Student: The target is 6,7-dimethyl-8-ribityllumazine synthase from Legionellales.

Target sequence: MSNQNSVLVISSAYYATLAKKHLQQCEQFLQHSGLTYDIEHVKAGAYELPAVLLQFEKHRPYRGYLLLGLVLEGSTDHYQFIWQHLKECFIQFTLQGKFFGNAIVTASTHALLTERVEQGHRAKEAVEALNYLLNLNAKIKL

Starting binder: SPSREEIRRSPEFRALLRRFRSADRRHLRSGGGADAFRLASRADEAYHRVLAYLKSLGPKDPHRLIASS

Predicted structure:
């Protein structure tokens, strides 16, 4: 009988103190939903999260992934470049049938970024959406 | 407990806020370069020191107090 957890949490450590808090909140929501999970700590920013997901898909795939990142909207060009990359990756993952939750928080200032993480809305919504997707096949087969 | 204006004028708050603003500027100026990860972590740590100071004093909406100062 397999003991593998269902979800891989891929957690960027960019903004280390705030990332730790964001992860703790995501863990609480995962536990509340009854989802089992492992954590991959990524020593890079949000830009690298899709690459980490693909490495696990090649070598030890999970049923679903939760992507945690924190992005400060610095210059418009820098922010848009990061987001365009992430959006393209997410489109491809969706079309390939991968289940993932988007727990990436963005804000224009560090203060707003911290406040949004503390509110926990992005974390809650990402976990709830991933949980829905993971259970959708069973619901459809009924 | 001190008023929001007393906090804004306090030397402790001003020193912590200057450290955060300096660290934040260094991170933003790095443009995602080789030091960006370390600079982001320093700015984040500095912001949380401002928050810890304010939390010890108990004002409402500490994030807005920081932003308006």

Tutor: All structures and binding effects here are model predictions, not experimental findings.

Student: F37, in the binder's third helix, rests against target A13, Y14, K43 and A44. Does F37→W strengthen predicted binding?

Tutor: No, it matches the starting design, which remains the working design. Tryptophan touches the same residues, so its extra bulk apparently adds little.

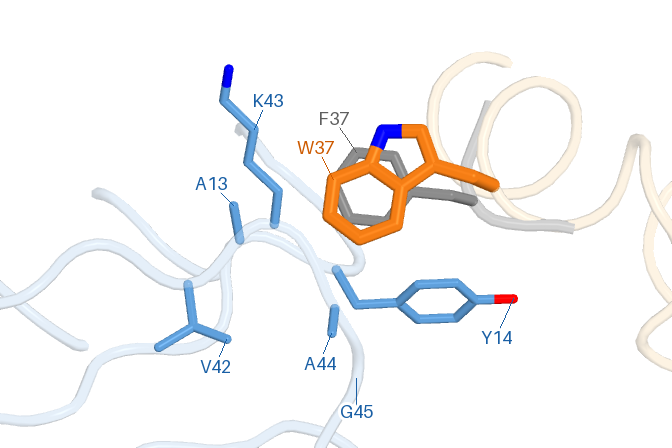
F37→W near target A13, Y14, K43 and A44, with the old side chain gray, the new one orange and target residues blue. Each close-up shows one of several predicted models, with close polar atoms joined by dashes; the description keeps to bonds found in a majority of the models.

Student: Binder A43 only grazes target H110. What affinity change is expected for A43→Y?

Tutor: A decrease. The candidate has no reliable placement on the target; perhaps there is too little room for a ring.

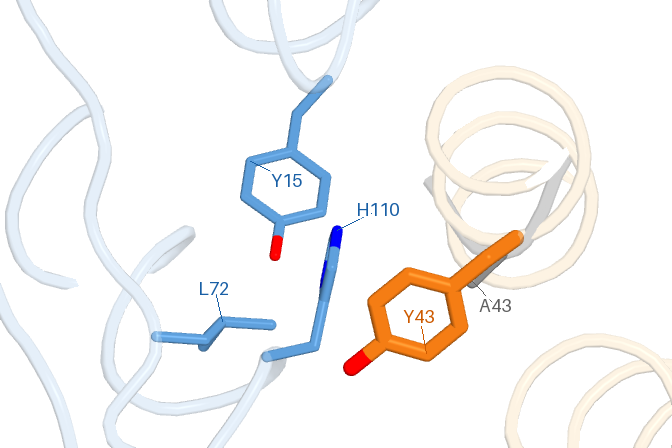
A43→Y with target Y15, L72 and H110.

Student: Binder E45, in helix 3, brushes target T17. Would E45→P disrupt binding?

Tutor: Yes, severely in the prediction, and no convincing complex emerges. Proline lacks the backbone hydrogen a helix needs, so it probably distorts this one.

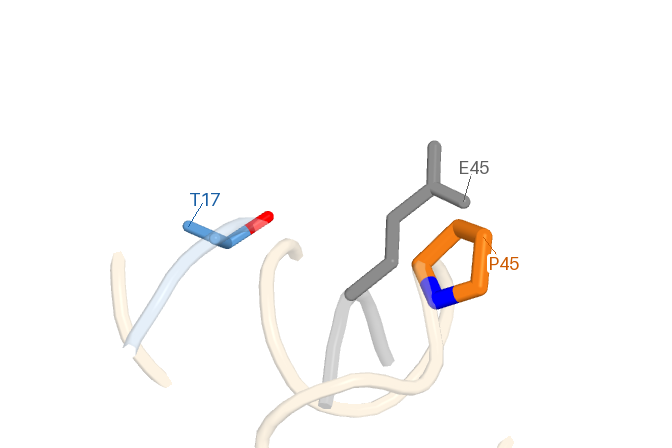
E45→P overlaid on the earlier pose, beside target T17.

Student: F20, in binder helix 2, leans on target H110. Is F20→H predicted to bind more tightly?

Tutor: No, binding is weaker and the placement uncertain. A smaller, polar ring may cover H110 less well.

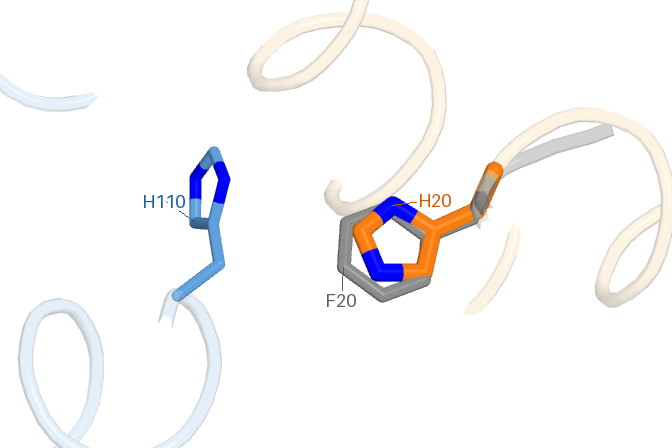
F20→H beside target H110.

Student: Binder S41 lightly touches target A13, Y15 and A16, and A43 grazes target H110. Does S41→N/A43→S outperform the working design?

Tutor: Yes, in predicted binding, and it becomes the working design. N41 hydrogen-bonds to the backbone of target Y15 and A16, while S43 just brushes Y15 and H110. Binder H27 also switches its hydrogen bond from target Y14 to Y15. Asparagine's longer reach is a plausible explanation, but neither replacement is tested alone.

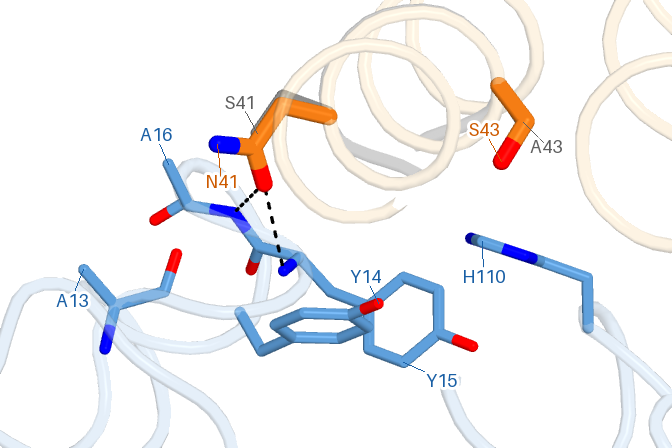
S41→N/A43→S with target Y14, Y15, A16 and H110.

Student: Binder K55, in helix 3, forms a salt bridge with target E118 and lies near the like-charged target K21. Does K55→R bring stronger predicted binding?

Tutor: Yes, and it is carried forward. Arginine keeps the salt bridge, and its broad charged group may engage the glutamate better.

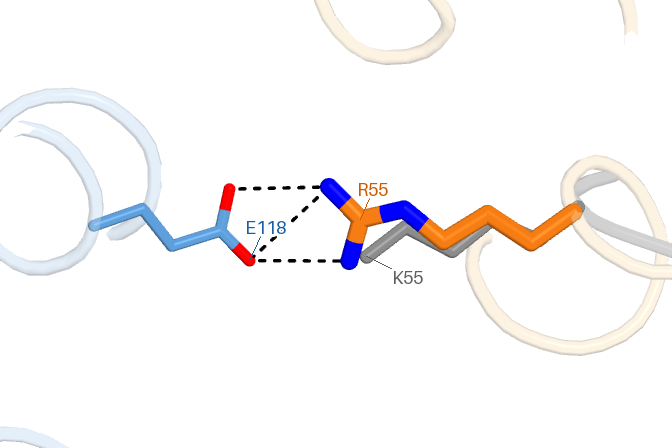
K55→R with target E118.

Student: H63, in binder helix 4, sits against target T114 and E115 and hydrogen-bonds to E118. What is the expected affinity change for H63→Y?

Tutor: A large decrease, with no dependable pose. Tyrosine may be too long to reproduce histidine's fit and hydrogen bond.

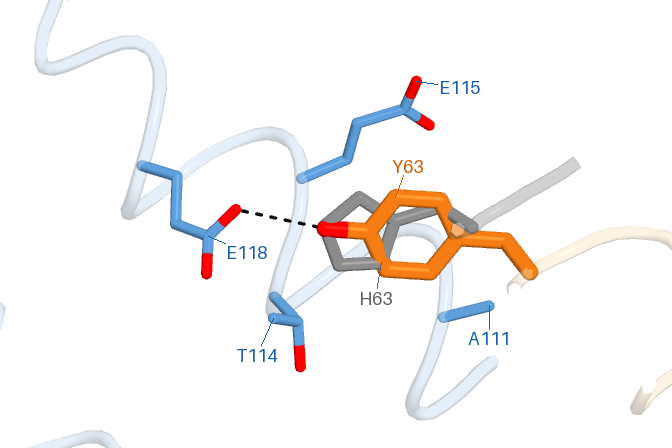
H63→Y with target T114, E115 and E118.

Student: Binder H27, in helix 2, hydrogen-bonds to target Y15 and touches S75. Binder A40 lies against target Y14 and Y15. Would H27→M/A40→W disrupt binding?

Tutor: Yes, predicted binding suffers badly. M27 loses the hydrogen bond and only skims target Y15, L72 and H110. W40 still meets both tyrosines, but binder D44 loses its packing against H110. Lost polarity, added bulk or both could be responsible.

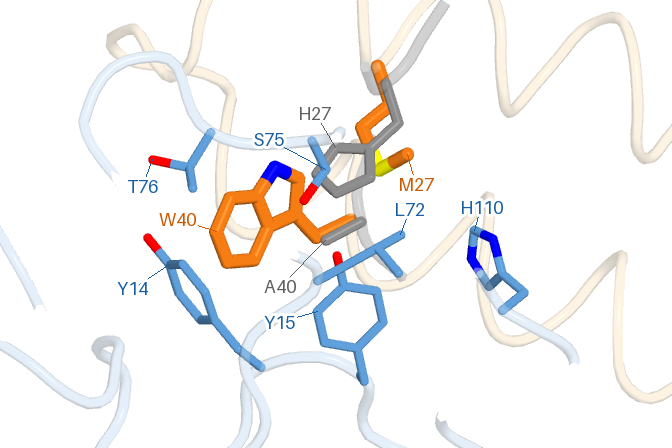
H27→M/A40→W with target Y14, Y15, L72 and S75.

Student: Binder D44, in helix 3, contacts target Y15, T17 and H110 and hydrogen-bonds to the backbone of A16, T17 and L18. Is D44→L expected to bind more tightly?

Tutor: No, far more weakly. Leucine touches target Y15, L18 and H110, but the binder shifts and its H27 leaves Y15. Those backbone groups, at the start of a target helix, probably need a hydrogen-bond acceptor, which leucine's side chain lacks.

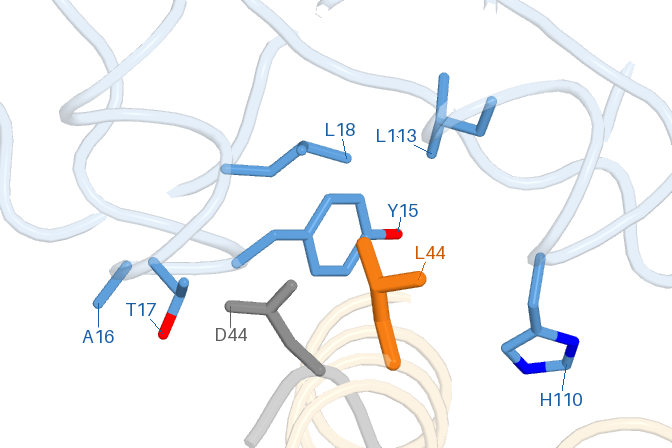
D44→L with target Y15, A16, T17, L18 and H110.

Student: Back at binder F20, against target H110, does F20→Y outperform the working design?

Tutor: No, it is predicted to underperform greatly. Tyrosine hardly reaches H110, and binder H27 loses its hydrogen bond to target Y15. Together with the histidine result, this suggests a preference for a nonpolar ring.

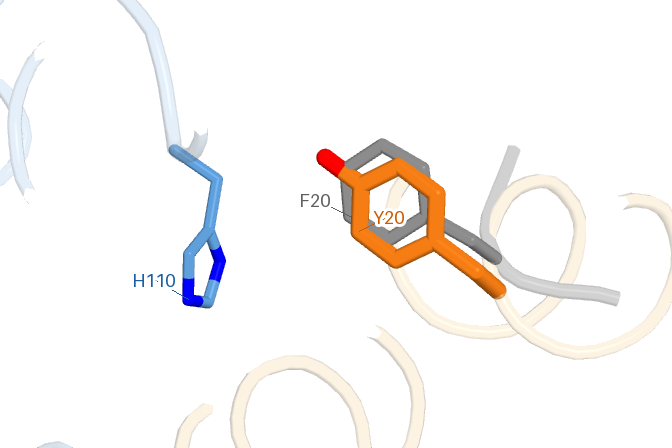
F20→Y beside target H110.

Student: Binder H27 contacts target Y15 and S75, while F37 meets target A13, Y14 and K43, with a backbone hydrogen bond to Y14. Does H27→F/F37→E strengthen predicted binding?

Tutor: No, it weakens sharply, leaving no trustworthy pose. Phenylalanine cannot make histidine's hydrogen bond, and glutamate puts charge on a packing surface. Either could be the cause.

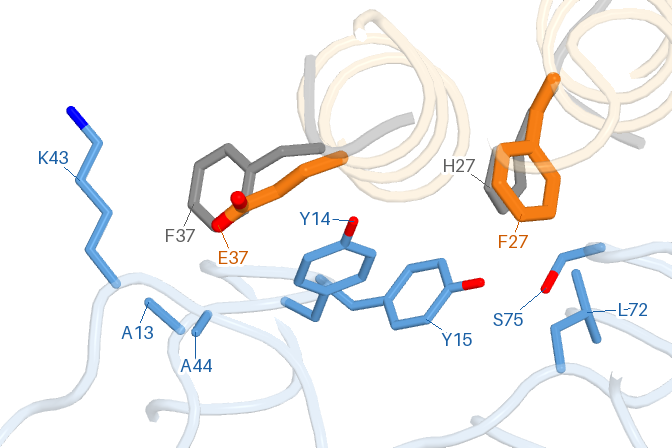
H27→F/F37→E overlaid on the earlier pose, with target A13, Y14, Y15 and S75.

Student: Binder D44 holds the backbone of target A16, T17 and L18. What affinity change is expected for D44→E?

Tutor: A steep decrease, and the placement becomes unreliable. The charge is unchanged, so the extra carbon probably puts the carboxylate out of position.

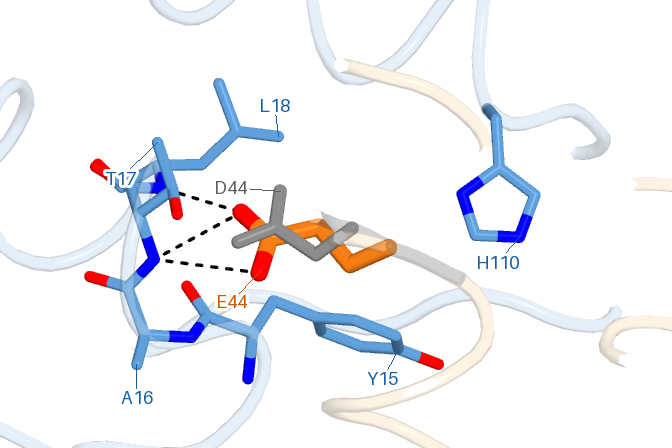
D44→E with target A16, T17, L18 and H110.

Student: Binder F37 still lies against target A13, Y14 and K43. Would F37→L disrupt binding?

Tutor: No, it enhances predicted binding and joins the working design. Leucine keeps contact with A13 and Y14, while binder A36 now packs against target Y14, and binder N41 against target A16. A smaller hydrophobic side chain may let the helix settle closer, which tryptophan would not.

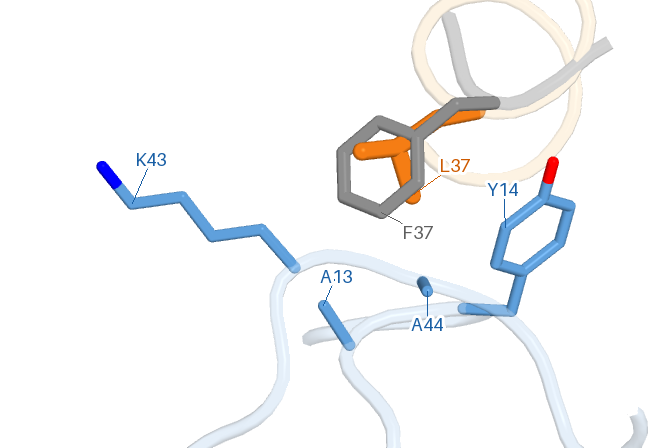
F37→L with target A13, Y14, K43 and A44.

Student: Binder H63 touches target T114, E115 and E118. Does H63→D bind more tightly in the prediction?

Tutor: No, much more weakly. Aspartate makes no lasting contact, the binder moves, and its D44 loses target H110. The target's two glutamates likely repel the new charge.

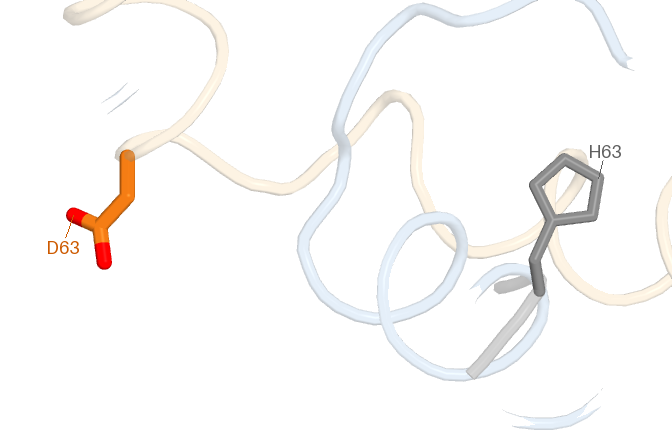
H63→D with the old binder overlaid on the new pose and no target residue near enough to draw.

Student: Besides its backbone bonds, binder D44 now hydrogen-bonds to target H110. Does D44→F outperform the working design?

Tutor: No, predicted binding falls far short, with no credible pose. The ring supplies none of those bonds. All three replacements here suggest that both aspartate's length and its polarity matter.

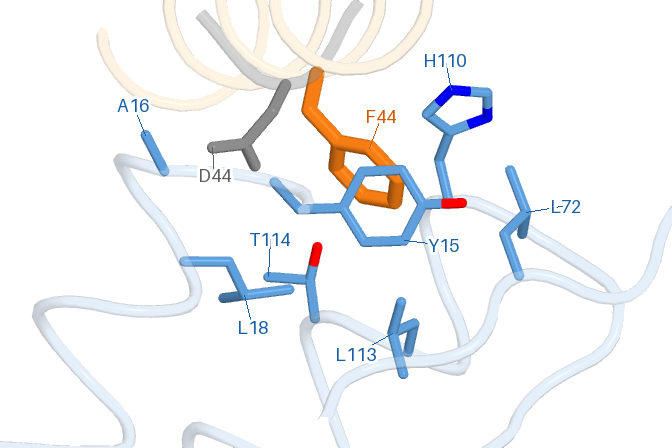
D44→F with target Y15, A16, L18 and H110.

Student: Binder L51, in helix 3, scarcely touches target T114 and E118. Does L51→G give stronger predicted binding?

Tutor: No, it is much weaker, and the placement is uncertain. Such light contacts don't explain that; glycine may destabilize the helix or remove packing within the binder.

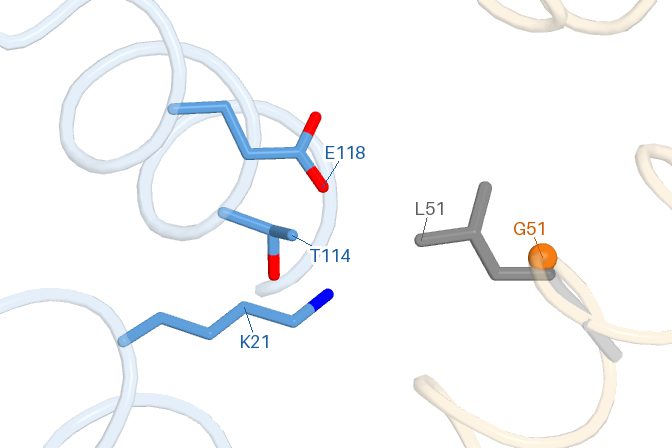
L51→G overlaid on the earlier pose, with target K21, T114 and E118.

Student: L28, in binder helix 2, rests on target loop residues G74 and S75, and binder A40 on target Y14 and Y15. What is the expected affinity change for L28→H/A40→K?

Tutor: A large decrease. H28 leaves those residues and only grazes target L72. K40 still touches the tyrosines, but binder A36 loses Y14. Lost loop packing or crowding at position 40 could each contribute.

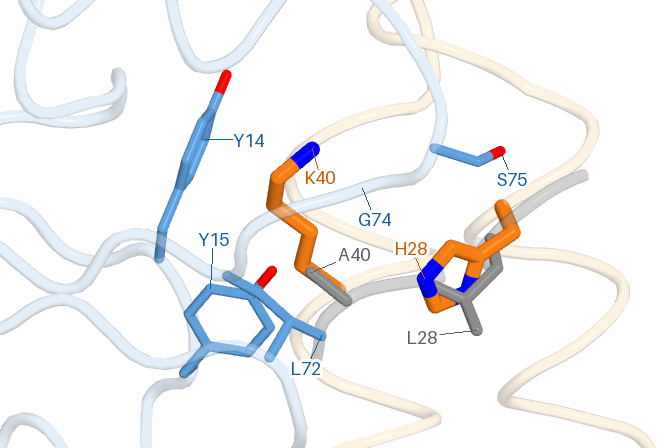
L28→H/A40→K with target Y14, Y15, L72, G74 and S75.

Student: G31, in a binder loop, skims target S75, T76 and H78, and binder L51 skims target T114 and E118. Would G31→F/L51→I disrupt binding?

Tutor: Yes, heavily in the prediction. F31 packs against target G74 and H78, but I51 has no persistent contact, and binder N41 loses its packing on target A16. The loop may need glycine's flexibility, or branched isoleucine may suit the helix less well.

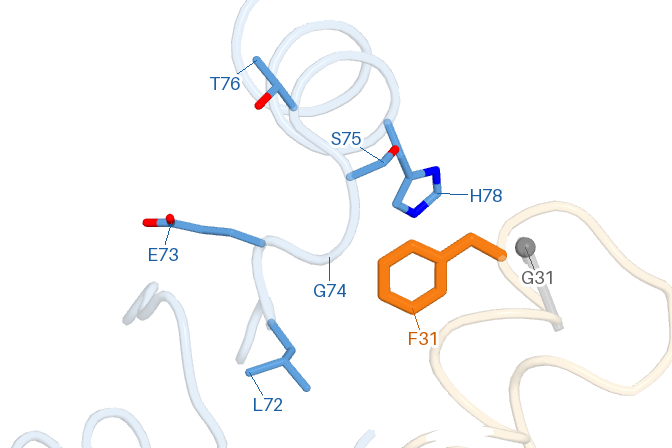
G31→F with target G74, S75, T76 and H78.

Student: Binder R55 pairs with target E118 and, in the working design, sits near target K21. Is R55→A predicted to bind more tightly?

Tutor: No, binding is far weaker. Alanine loses touch with the target and the binder shifts. The salt bridge seems to outweigh any repulsion from K21.

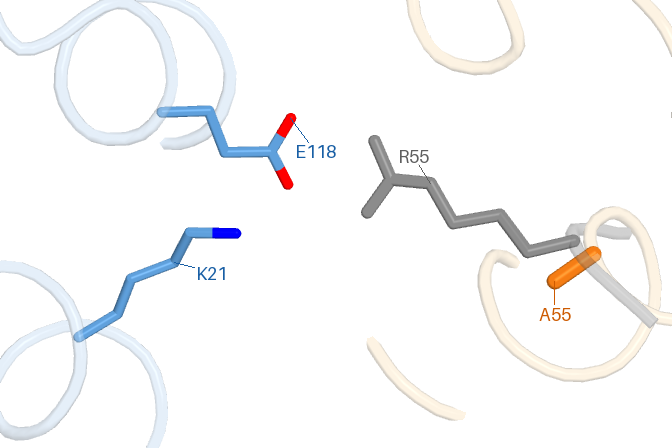
R55→A with target K21 and E118.

Student: Which design is best overall?

Tutor: The one carrying F37→L/S41→N/A43→S/K55→R. It is predicted to bind far better than the starting design, with a confidently modelled interface.

Final binder: SPSREEIRRSPEFRALLRRFRSADRRHLRSGGGADALRLANRSDEAYHRVLAYLRSLGPKDPHRLIASS

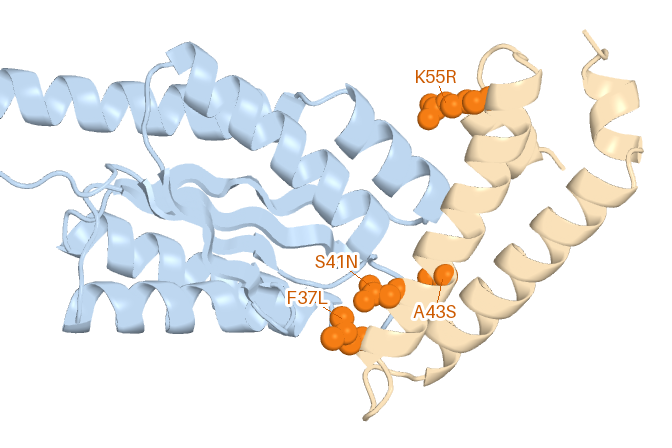
The final complex, with the target pale blue, the binder pale orange and side chains that differ from the start as orange spheres.

Student: What does this target want from a binder?

Tutor: The predictions favor short polar side chains that meet the target's backbone from Y15 to L18: aspartate at binder position 44 above all, and probably asparagine at 41. Beside target A13 and Y14, they prefer leucine at 37 to a large ring. Target E118 suits arginine at 55 and histidine at 63, and target H110 suits phenylalanine at 20.

Binder Y47 and H48 add packing against target T114 and T17 respectively, though neither is varied. Binder H27, L28, G31 and A40 look worth keeping, but that evidence comes only from paired replacements.

The predictions disfavor a longer or nonpolar residue at 44, tyrosine at 20, 43 or 63, negative charge facing the target's E115 and E118 from position 63, and loss of the positive charge at 55. They also disfavor proline at 45 and glycine at 51, where even lightly contacting residues may support the helix that carries much of the interface.